The target was an RES domain-containing protein from a Verrucomicrobiota bacterium, or possibly one domain of it.

Target sequence: MPSSQHVYEVRPRRDHRGVDLISDALPFGSLWYTKPDDAIEYAKFRSRSCDAVIRVYDVAGNVIETRENAGDFKEW

Starting design, a 78-residue minibinder: SPPRLSIDEGMDLLNDIYAENGLDVEAQYRAMRAILEKFGLDPEEAEKDSKIAREFIAEVLSDEENIEEVKEIVKENQ

Structure prediction before any mutation:
């Protein structure tokens, strides 16, 4: 049961000016990034102490990649 | 009454403004806190639940005069 898993969405902007990183785990719910990989890395950084799932979307709204990030607890 | 913009539309507009000004993550957080304070929402309260800030932003940006003020705040926090 996922009771503490955080969900991050990486969605492309229609004007091709980067992506939005969207999550209820962010202080204000979203951030803008020029590159998808930067958004993904920030989500991993934010979730180092808890489990997270990062979903990457295409312009049509389909999930094209899902990455799971285990928190520090799983490291050792 | 409900705001003219949905939560998604408000955040999309705010992110457009961020993109036009090239704000990095720290600048986006500074700008958001300044916007919240300007329009009367305590940033610490908004940080407890991200939906609070997103709903407030949709309400703020539903007024076109507020959009221009938000643009000014964002420019100041680049």
């Amino acid at each position: 049961m996922p009771s503490s898993q955080h969900v991050y969405e990486v969605r492309p902007r229609r004007d091709h000016r980067g992506v939005d990183l969207i999550s209820d785990a962010l202080p204000f719910g979203s951030l803008w990034y020029t590159k998808p990989d930067d958004a993904i890395e920030y989500a991993k950084f934010r979730s180092r102490s808890c489990d997270a799932v990062i979903r990457v979307y295409d312009v049509a709204g389909n999930v094209i990649e899902t990455r799971e990030n285990a928190g520090d607890f799983k490291e050792w | 009454s409900p705001p003219r913009l949905s939560i998604d539309e408000g955040m999309d507009l705010l992110n457009d403004i961020y993109a036009e000004n090239g704000l990095d993550v720290e600048a986006q957080y500074r700008a958001m806190r300044a916007i919240l304070e300007k329009f009367g929402l305590d940033p610490e309260e908004a940080e407890k639940d991200s939906k609070i800030a997103r709903e407030f932003i949709a309400e703020v940006l539903s007024d076109e005069e507020n959009i221009e003020e938000v643009k000014e705040i964002v420019k100041e926090n680049q």

All structures and outcomes here were computed rather than measured, and these predictions may be mistaken.

The site spanned strands and loops of the target. The strands presented L31, W32 and Y33 alongside the polar D20 and S30, while the loops supplied the nonpolar P27 and F28 and the charged R13, D15, R17 and D24. The binder's first helix lay against target R13, D20 and W32, its second ran from Y33 to F28, and its third and fourth also met F28. Each round made one or two substitutions in the best binder so far, the incumbent, and was judged against it.

Round 1 tried N15→Y in helix 1, where the asparagine hydrogen-bonded to target D20 and rested against D20 and W32. In this variant, predicted binding was weaker than in the incumbent. The tyrosine lay against target S30 and W32 and hydrogen-bonded to S30, which apparently did not make up for leaving D20.

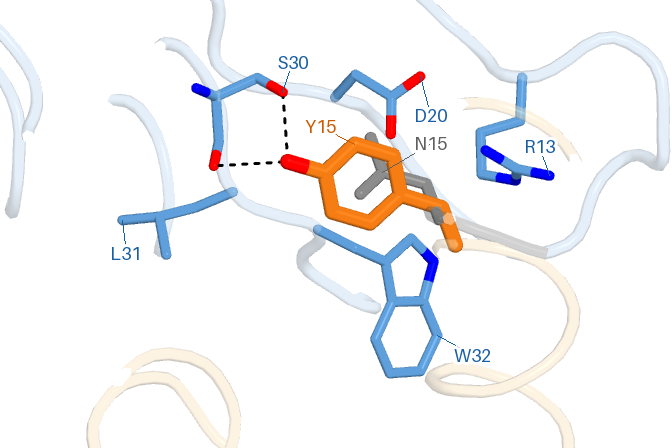
Binder N15→Y, with the old side chain in gray, the new one in orange, and target R13, D20, S30, L31 and W32 in blue. The close-ups each come from a single predicted structure, whose polar contacts are dashed; the text goes by what most predictions agree on, which may be fewer bonds.

Round 2 made S50→I in helix 4, replacing a serine that touched target F28. This variant was predicted to bind far less tightly than the incumbent. It could not be placed reliably on the target, perhaps because a bulky, branched side chain had no room so close to the loop carrying F28.

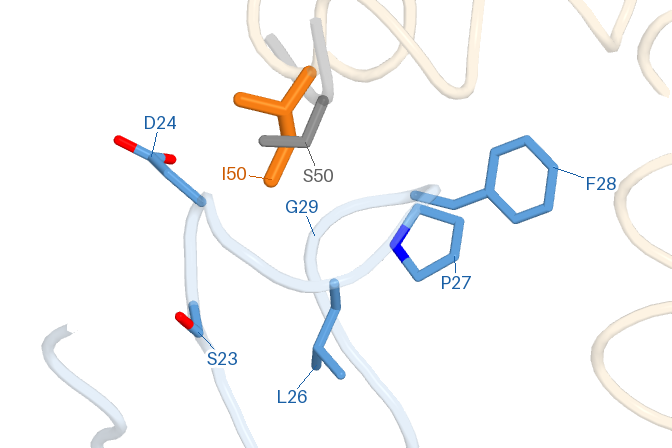
Binder S50→I, laid onto the earlier design's pose, near target D24, P27, F28 and G29.

Round 3 introduced L41→G in a binder loop, where the leucine had no lasting contact with the target. Following this substitution, the binder was predicted to bind more strongly, and it became the incumbent. The glycine made no steady contact either, but binder A46 now met target F28 and binder E47 met target P27, while binder S50 stopped packing against F28. Glycine allows backbone angles that other residues resist, so it may have let the neighboring helices resettle.

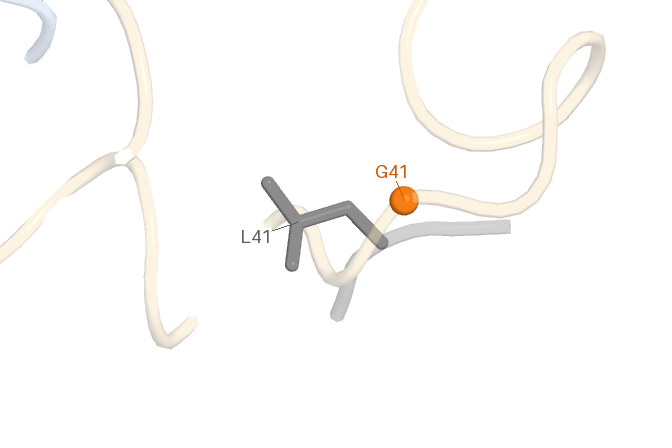
Binder L41→G, with no target residue near enough to be drawn.

Round 4 tested S50→G in helix 4, where the serine now hydrogen-bonded to target D24. The substitution left the binder's predicted affinity about the same, and the serine stayed. The glycine bonded to target D24 backbone to backbone, binder A46 did likewise with target F28, and binder R54 touched target G29. These contacts may have offset the missing hydroxyl.

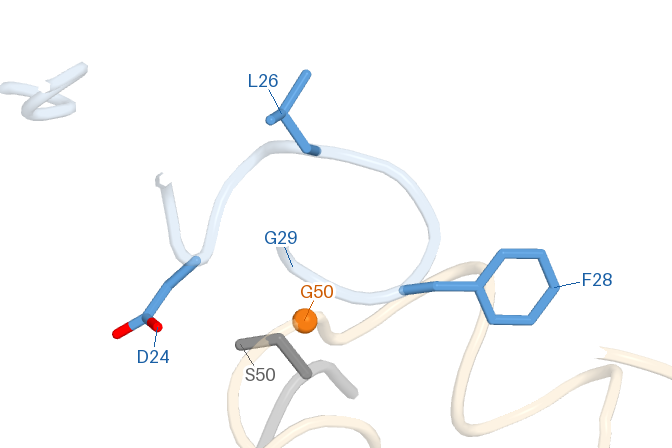
Binder S50→G beside target D24, L26, F28 and G29.

Round 5 combined D16→E in helix 1 with R33→F in helix 2. The aspartate formed a salt bridge with target R13, close to the like charge of target D15, and the arginine leaned on target F28. Modelled engagement of the target waned. The phenylalanine kept the F28 contact, but the glutamate only grazed R13 and D15, and binder E47 left target P27. The lost salt bridge was a plausible cause, though neither substitution was tried alone.

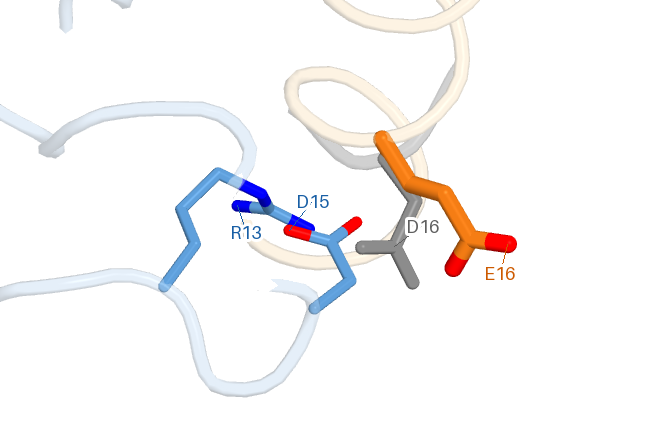
Binder D16→E with target R13 and D15.

Round 6 made M32→L in helix 2, at a methionine lying against target F28. In this variant, the computed association was far weaker than in the incumbent, and no dependable bound arrangement emerged. Both side chains are hydrophobic, so shape was the likelier problem: leucine's forked end may not have fitted where the slender methionine did.

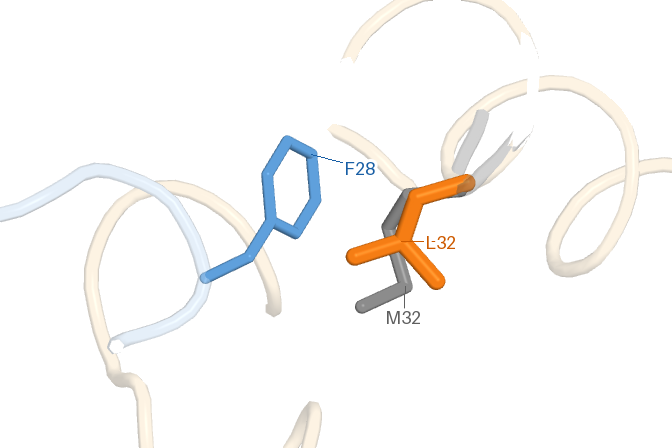
Binder M32→L next to target F28.

Round 7 paired A19→L in helix 1 with E47→K in helix 3. The alanine touched target W32, and the glutamate touched target P27 and F28. Taken together, the substitutions were predicted to loosen binding greatly. Both new residues kept those contacts, and the leucine also reached target R17, but binder D12 lost its salt bridge to target R13 and binder N15 its hydrogen bond to target S30. The larger leucine may have displaced helix 1, although the charge reversal could also have contributed.

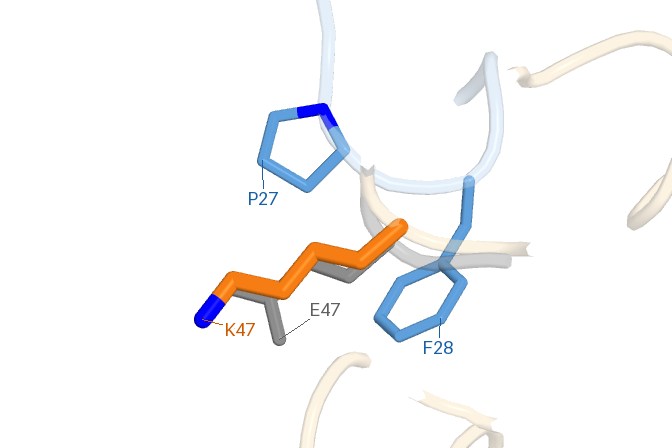
Binder E47→K with target P27 and F28.

Round 8 brought N15→D in helix 1 together with S50→T in helix 4. The asparagine hydrogen-bonded to target D20 and S30 and touched W32, while the serine bonded to target D24. Following these substitutions, the binder was expected to bind much more weakly. Its position on the target was uncertain. Repulsion between the new aspartate and D20, crowding by the branched threonine, or both could have been responsible.

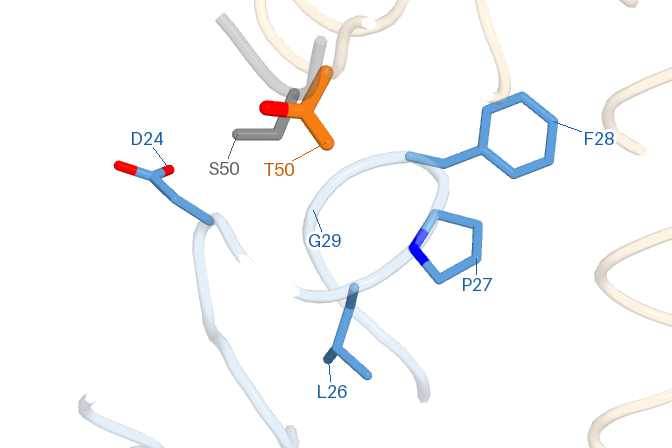
Binder S50→T near target D24, L26, P27, F28 and G29.

Round 9 tried L23→E in the loop after helix 1 and Y29→H in helix 2. The leucine only brushed target W32, whereas the tyrosine lay across target P27, F28 and L31. The pair rendered the binder far less potent in predicted binding, and left no trustworthy complex to inspect. Both changes increased polarity, which may have disturbed hydrophobic packing within the binder or at the interface.

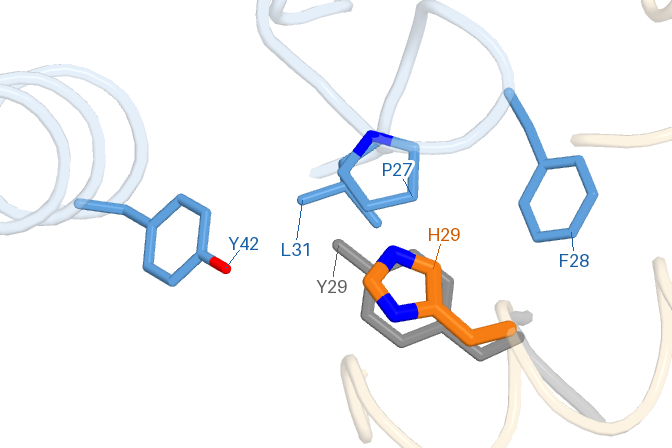
Binder Y29→H with target P27, F28, L31 and Y42.

Round 10 combined M32→T in helix 2 with A53→F in helix 4, both at residues touching target F28. Predicted engagement persisted roughly unchanged, and the pair was not kept. Both new side chains still met F28, while binder N15 lost its hydrogen bond to target D20. The large phenylalanine might have filled space vacated by the methionine, but without single substitutions such compensation remained a guess.

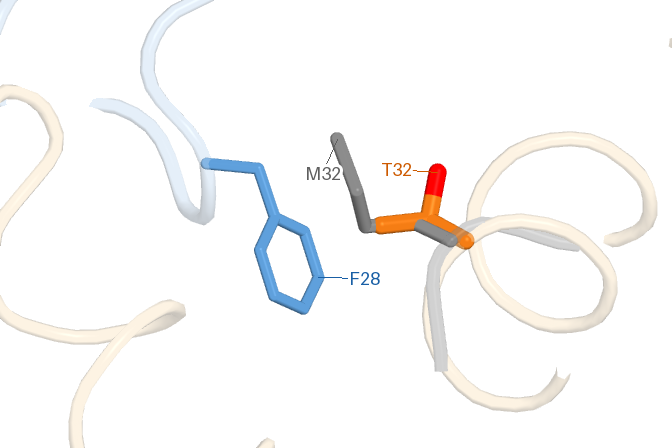
Binder M32→T beside target F28.

Round 11 made N15→D and D16→E, adjacent in helix 1. The original residues supplied hydrogen bonds to target D20 and S30 and a salt bridge to target R13, respectively. In this variant, modelled binding was far weaker than in the incumbent, with no reliable placement. An acid facing D20 was again suspect, and the longer glutamate may have missed R13 as it largely did in round 5.

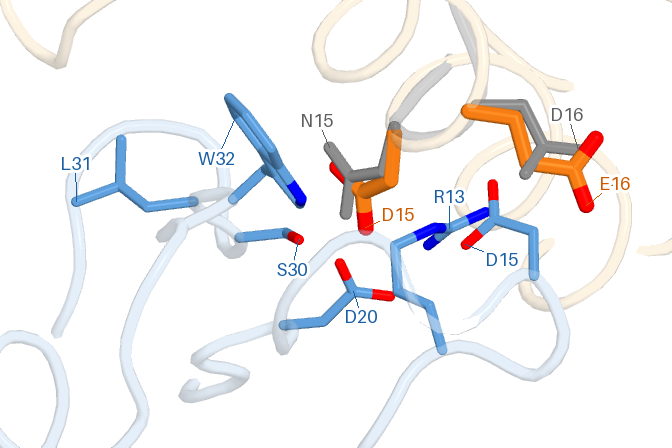
Binder N15→D and D16→E, laid onto the earlier design's pose, near target R13, D15, D20, S30 and W32.

Round 12 tested L23→H alone, at the loop leucine that skimmed target W32. The variant was predicted to hold the target far less tightly than the incumbent, and its bound position was unresolved. So faint an original contact did not explain so large an effect; the leucine may instead have supported the binder's own fold.

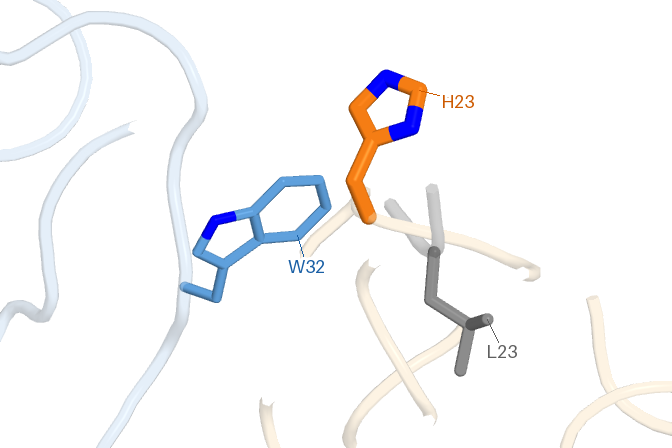
Binder L23→H near target W32.

Round 13 repeated N15→Y in helix 1, now with binder G41 present and the asparagine bonded to both target D20 and S30. Following the substitution, the binder was predicted to bind far more weakly. Unlike in round 1, no credible complex formed in the model. The rigid ring seemed to fit poorly in both backgrounds, perhaps more so after the loop change.

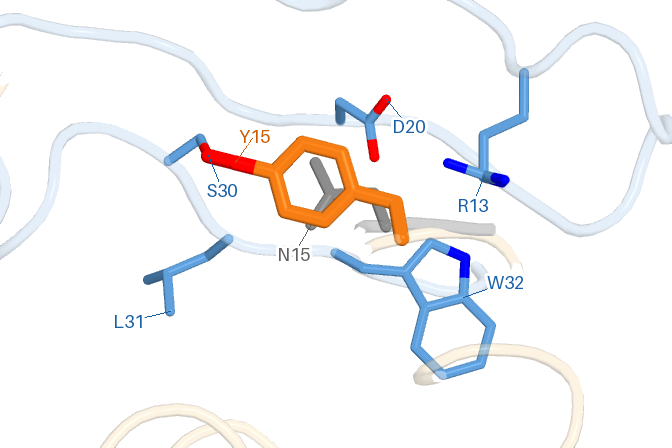
Binder N15→Y among target R13, D20, S30, L31 and W32.

Round 14 introduced R54→Y in helix 4, where the arginine formed a salt bridge with target D24. The substitution sharply reduced predicted affinity relative to the incumbent. The tyrosine rested on target G29 and hydrogen-bonded to its backbone, but a neutral ring probably could not replace the attraction between opposite charges.

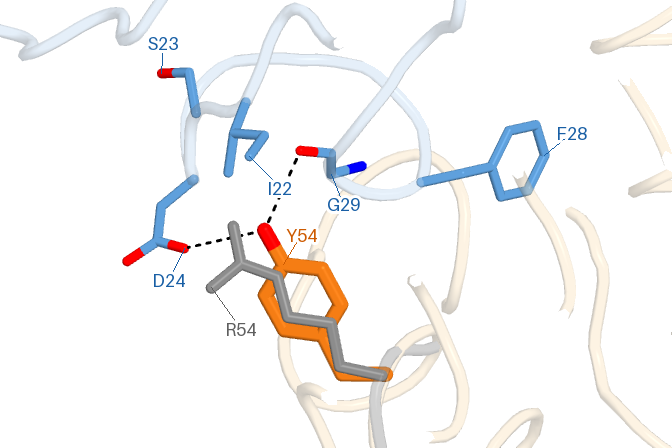
Binder R54→Y with target I22, S23, D24, F28 and G29.

Round 15 paired Y29→W in helix 2 with S50→R in helix 4. The tyrosine covered target P27, F28 and L31, and the serine bonded to target D24. Computed engagement fell steeply, and the variant found no well-defined seat on the target. Both replacements added bulk around the F28 loop, so either could have crowded it.

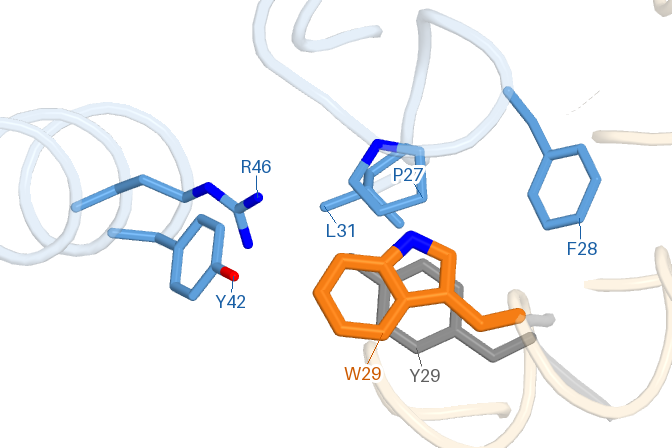
Binder Y29→W near target P27, F28, L31, Y42 and R46.

Round 16 made L23→V, again at the loop residue in glancing contact with target W32. In this variant, predicted binding was about as strong as in the incumbent, which was retained. The valine touched W32 just as lightly. Set beside histidine and the paired glutamate, it suggested that aliphatic character mattered more here than exact size.

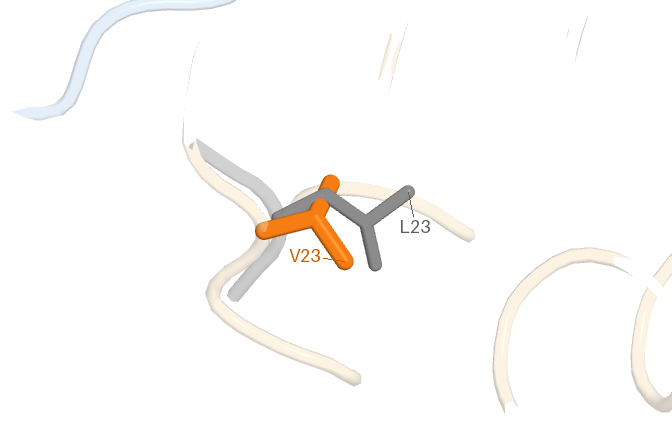
Binder L23→V, with no target residue close enough to be shown.

Round 17 combined A19→S in helix 1 with Y29→L in helix 2. The alanine sat against target W32, and the tyrosine against target P27, F28 and L31. Taken together, the substitutions were predicted to tighten binding, and both joined G41 in the new incumbent. The serine touched target R17 as well as W32. The leucine kept P27 and F28, though neither it nor binder Q28 now packed against target L31. A compact hydrophobe may have suited the loop, or the serine may have added contact without crowding; their shares could not be separated.

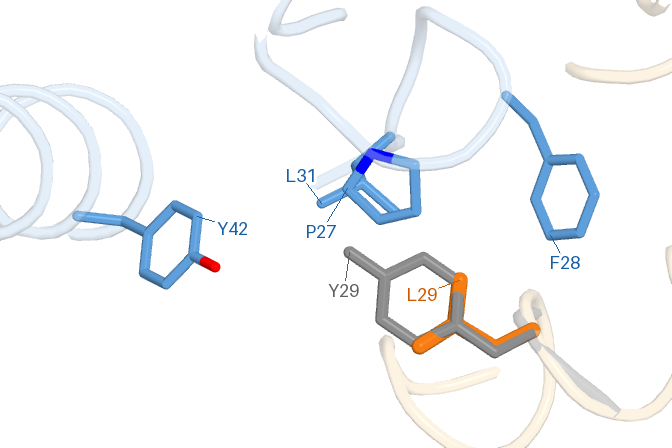
Binder Y29→L beside target P27, F28, L31 and Y42.

Round 18 tried S19→L in helix 1, replacing the serine that lay against target R17 and W32. Following this substitution, the binder was expected to bind much more weakly. The leucine kept both contacts and added target R13, but binder D12 lost its salt bridge and backbone hydrogen bond to that arginine. The same bridge had broken in round 7, strengthening the inference that bulk at position 19 disrupted this polar anchor.

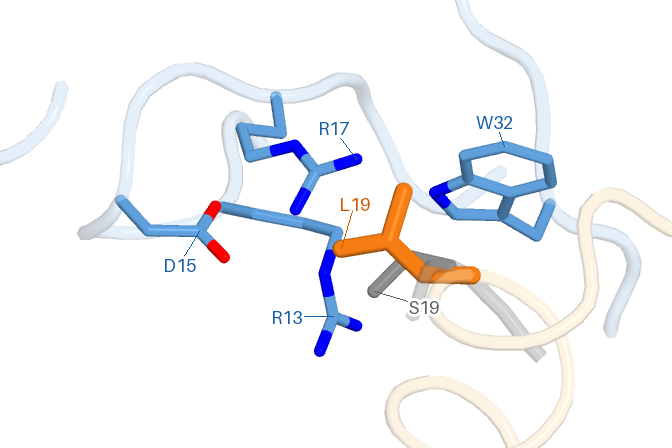
Binder S19→L with target R13, D15, R17 and W32.

Round 19 tested N15→L in helix 1, where the asparagine hydrogen-bonded to target D20 and S30 and rested against D20. The substitution rendered the binder more potent in predicted binding, and the variant became the incumbent. The leucine gave up the hydrogen bonds and nestled against target D20, S30, L31 and W32. Polar groups must shed water to bond with each other, so their net benefit can be small. Nonpolar packing probably offered more here, without tyrosine's bulk or aspartate's charge.

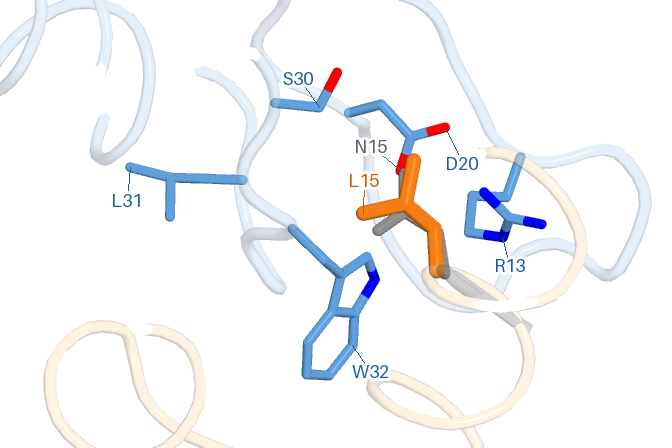
Binder N15→L among target R13, D20, S30, L31 and W32.

The best design overall carried N15→L, A19→S, Y29→L and L41→G. It was predicted to bind far better than the starting design, and its interface was modelled with confidence.

Final sequence: SPPRLSIDEGMDLLLDIYSENGLDVEAQLRAMRAILEKFGGDPEEAEKDSKIAREFIAEVLSDEENIEEVKEIVKENQ

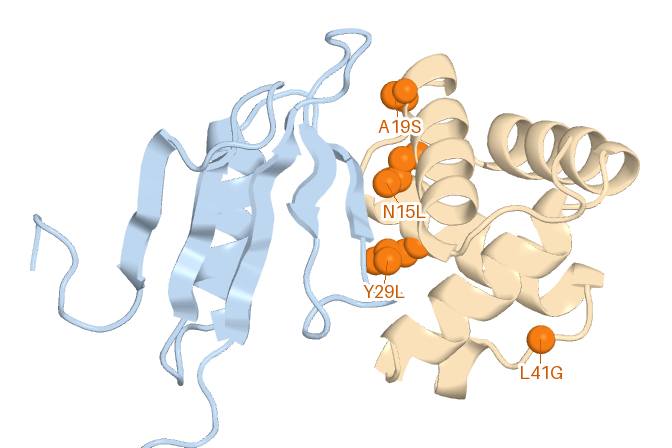
The whole final complex, with the target in pale blue, the binder in pale orange, and side chains that differ from the start as orange spheres.

For this target, the predictions favored a binder that enclosed target F28 closely, using binder L29, M32, R33, L36, A46, E47 and A53. Leucine served at binder position 29, though it was only tested alongside serine at 19. Methionine was preferred to leucine at 32, while threonine there was tolerated together with phenylalanine at 53. Along the target's strands, the predictions favored a medium-sized aliphatic residue at binder position 15 and a small one at 19, both against target W32. Binder V25, against target L31 and Y33, and binder Q28, hydrogen-bonded to the backbone of target W32, completed that surface but were never varied.

The predictions also favored keeping the salt bridges on either flank, with binder D12 and D16 facing target R13 and binder R54 facing target D24. They preferred serine or glycine at binder position 50, leucine or valine at 23, and glycine at 41 in the loop away from the interface. The binder changes to avoid were tyrosine at 15 or 54, leucine at 19 or 32, histidine at 23 and bulk at 50. On the less certain evidence of paired substitutions, the predictions also discouraged an acid at 15 or 23 and a longer acid at 16.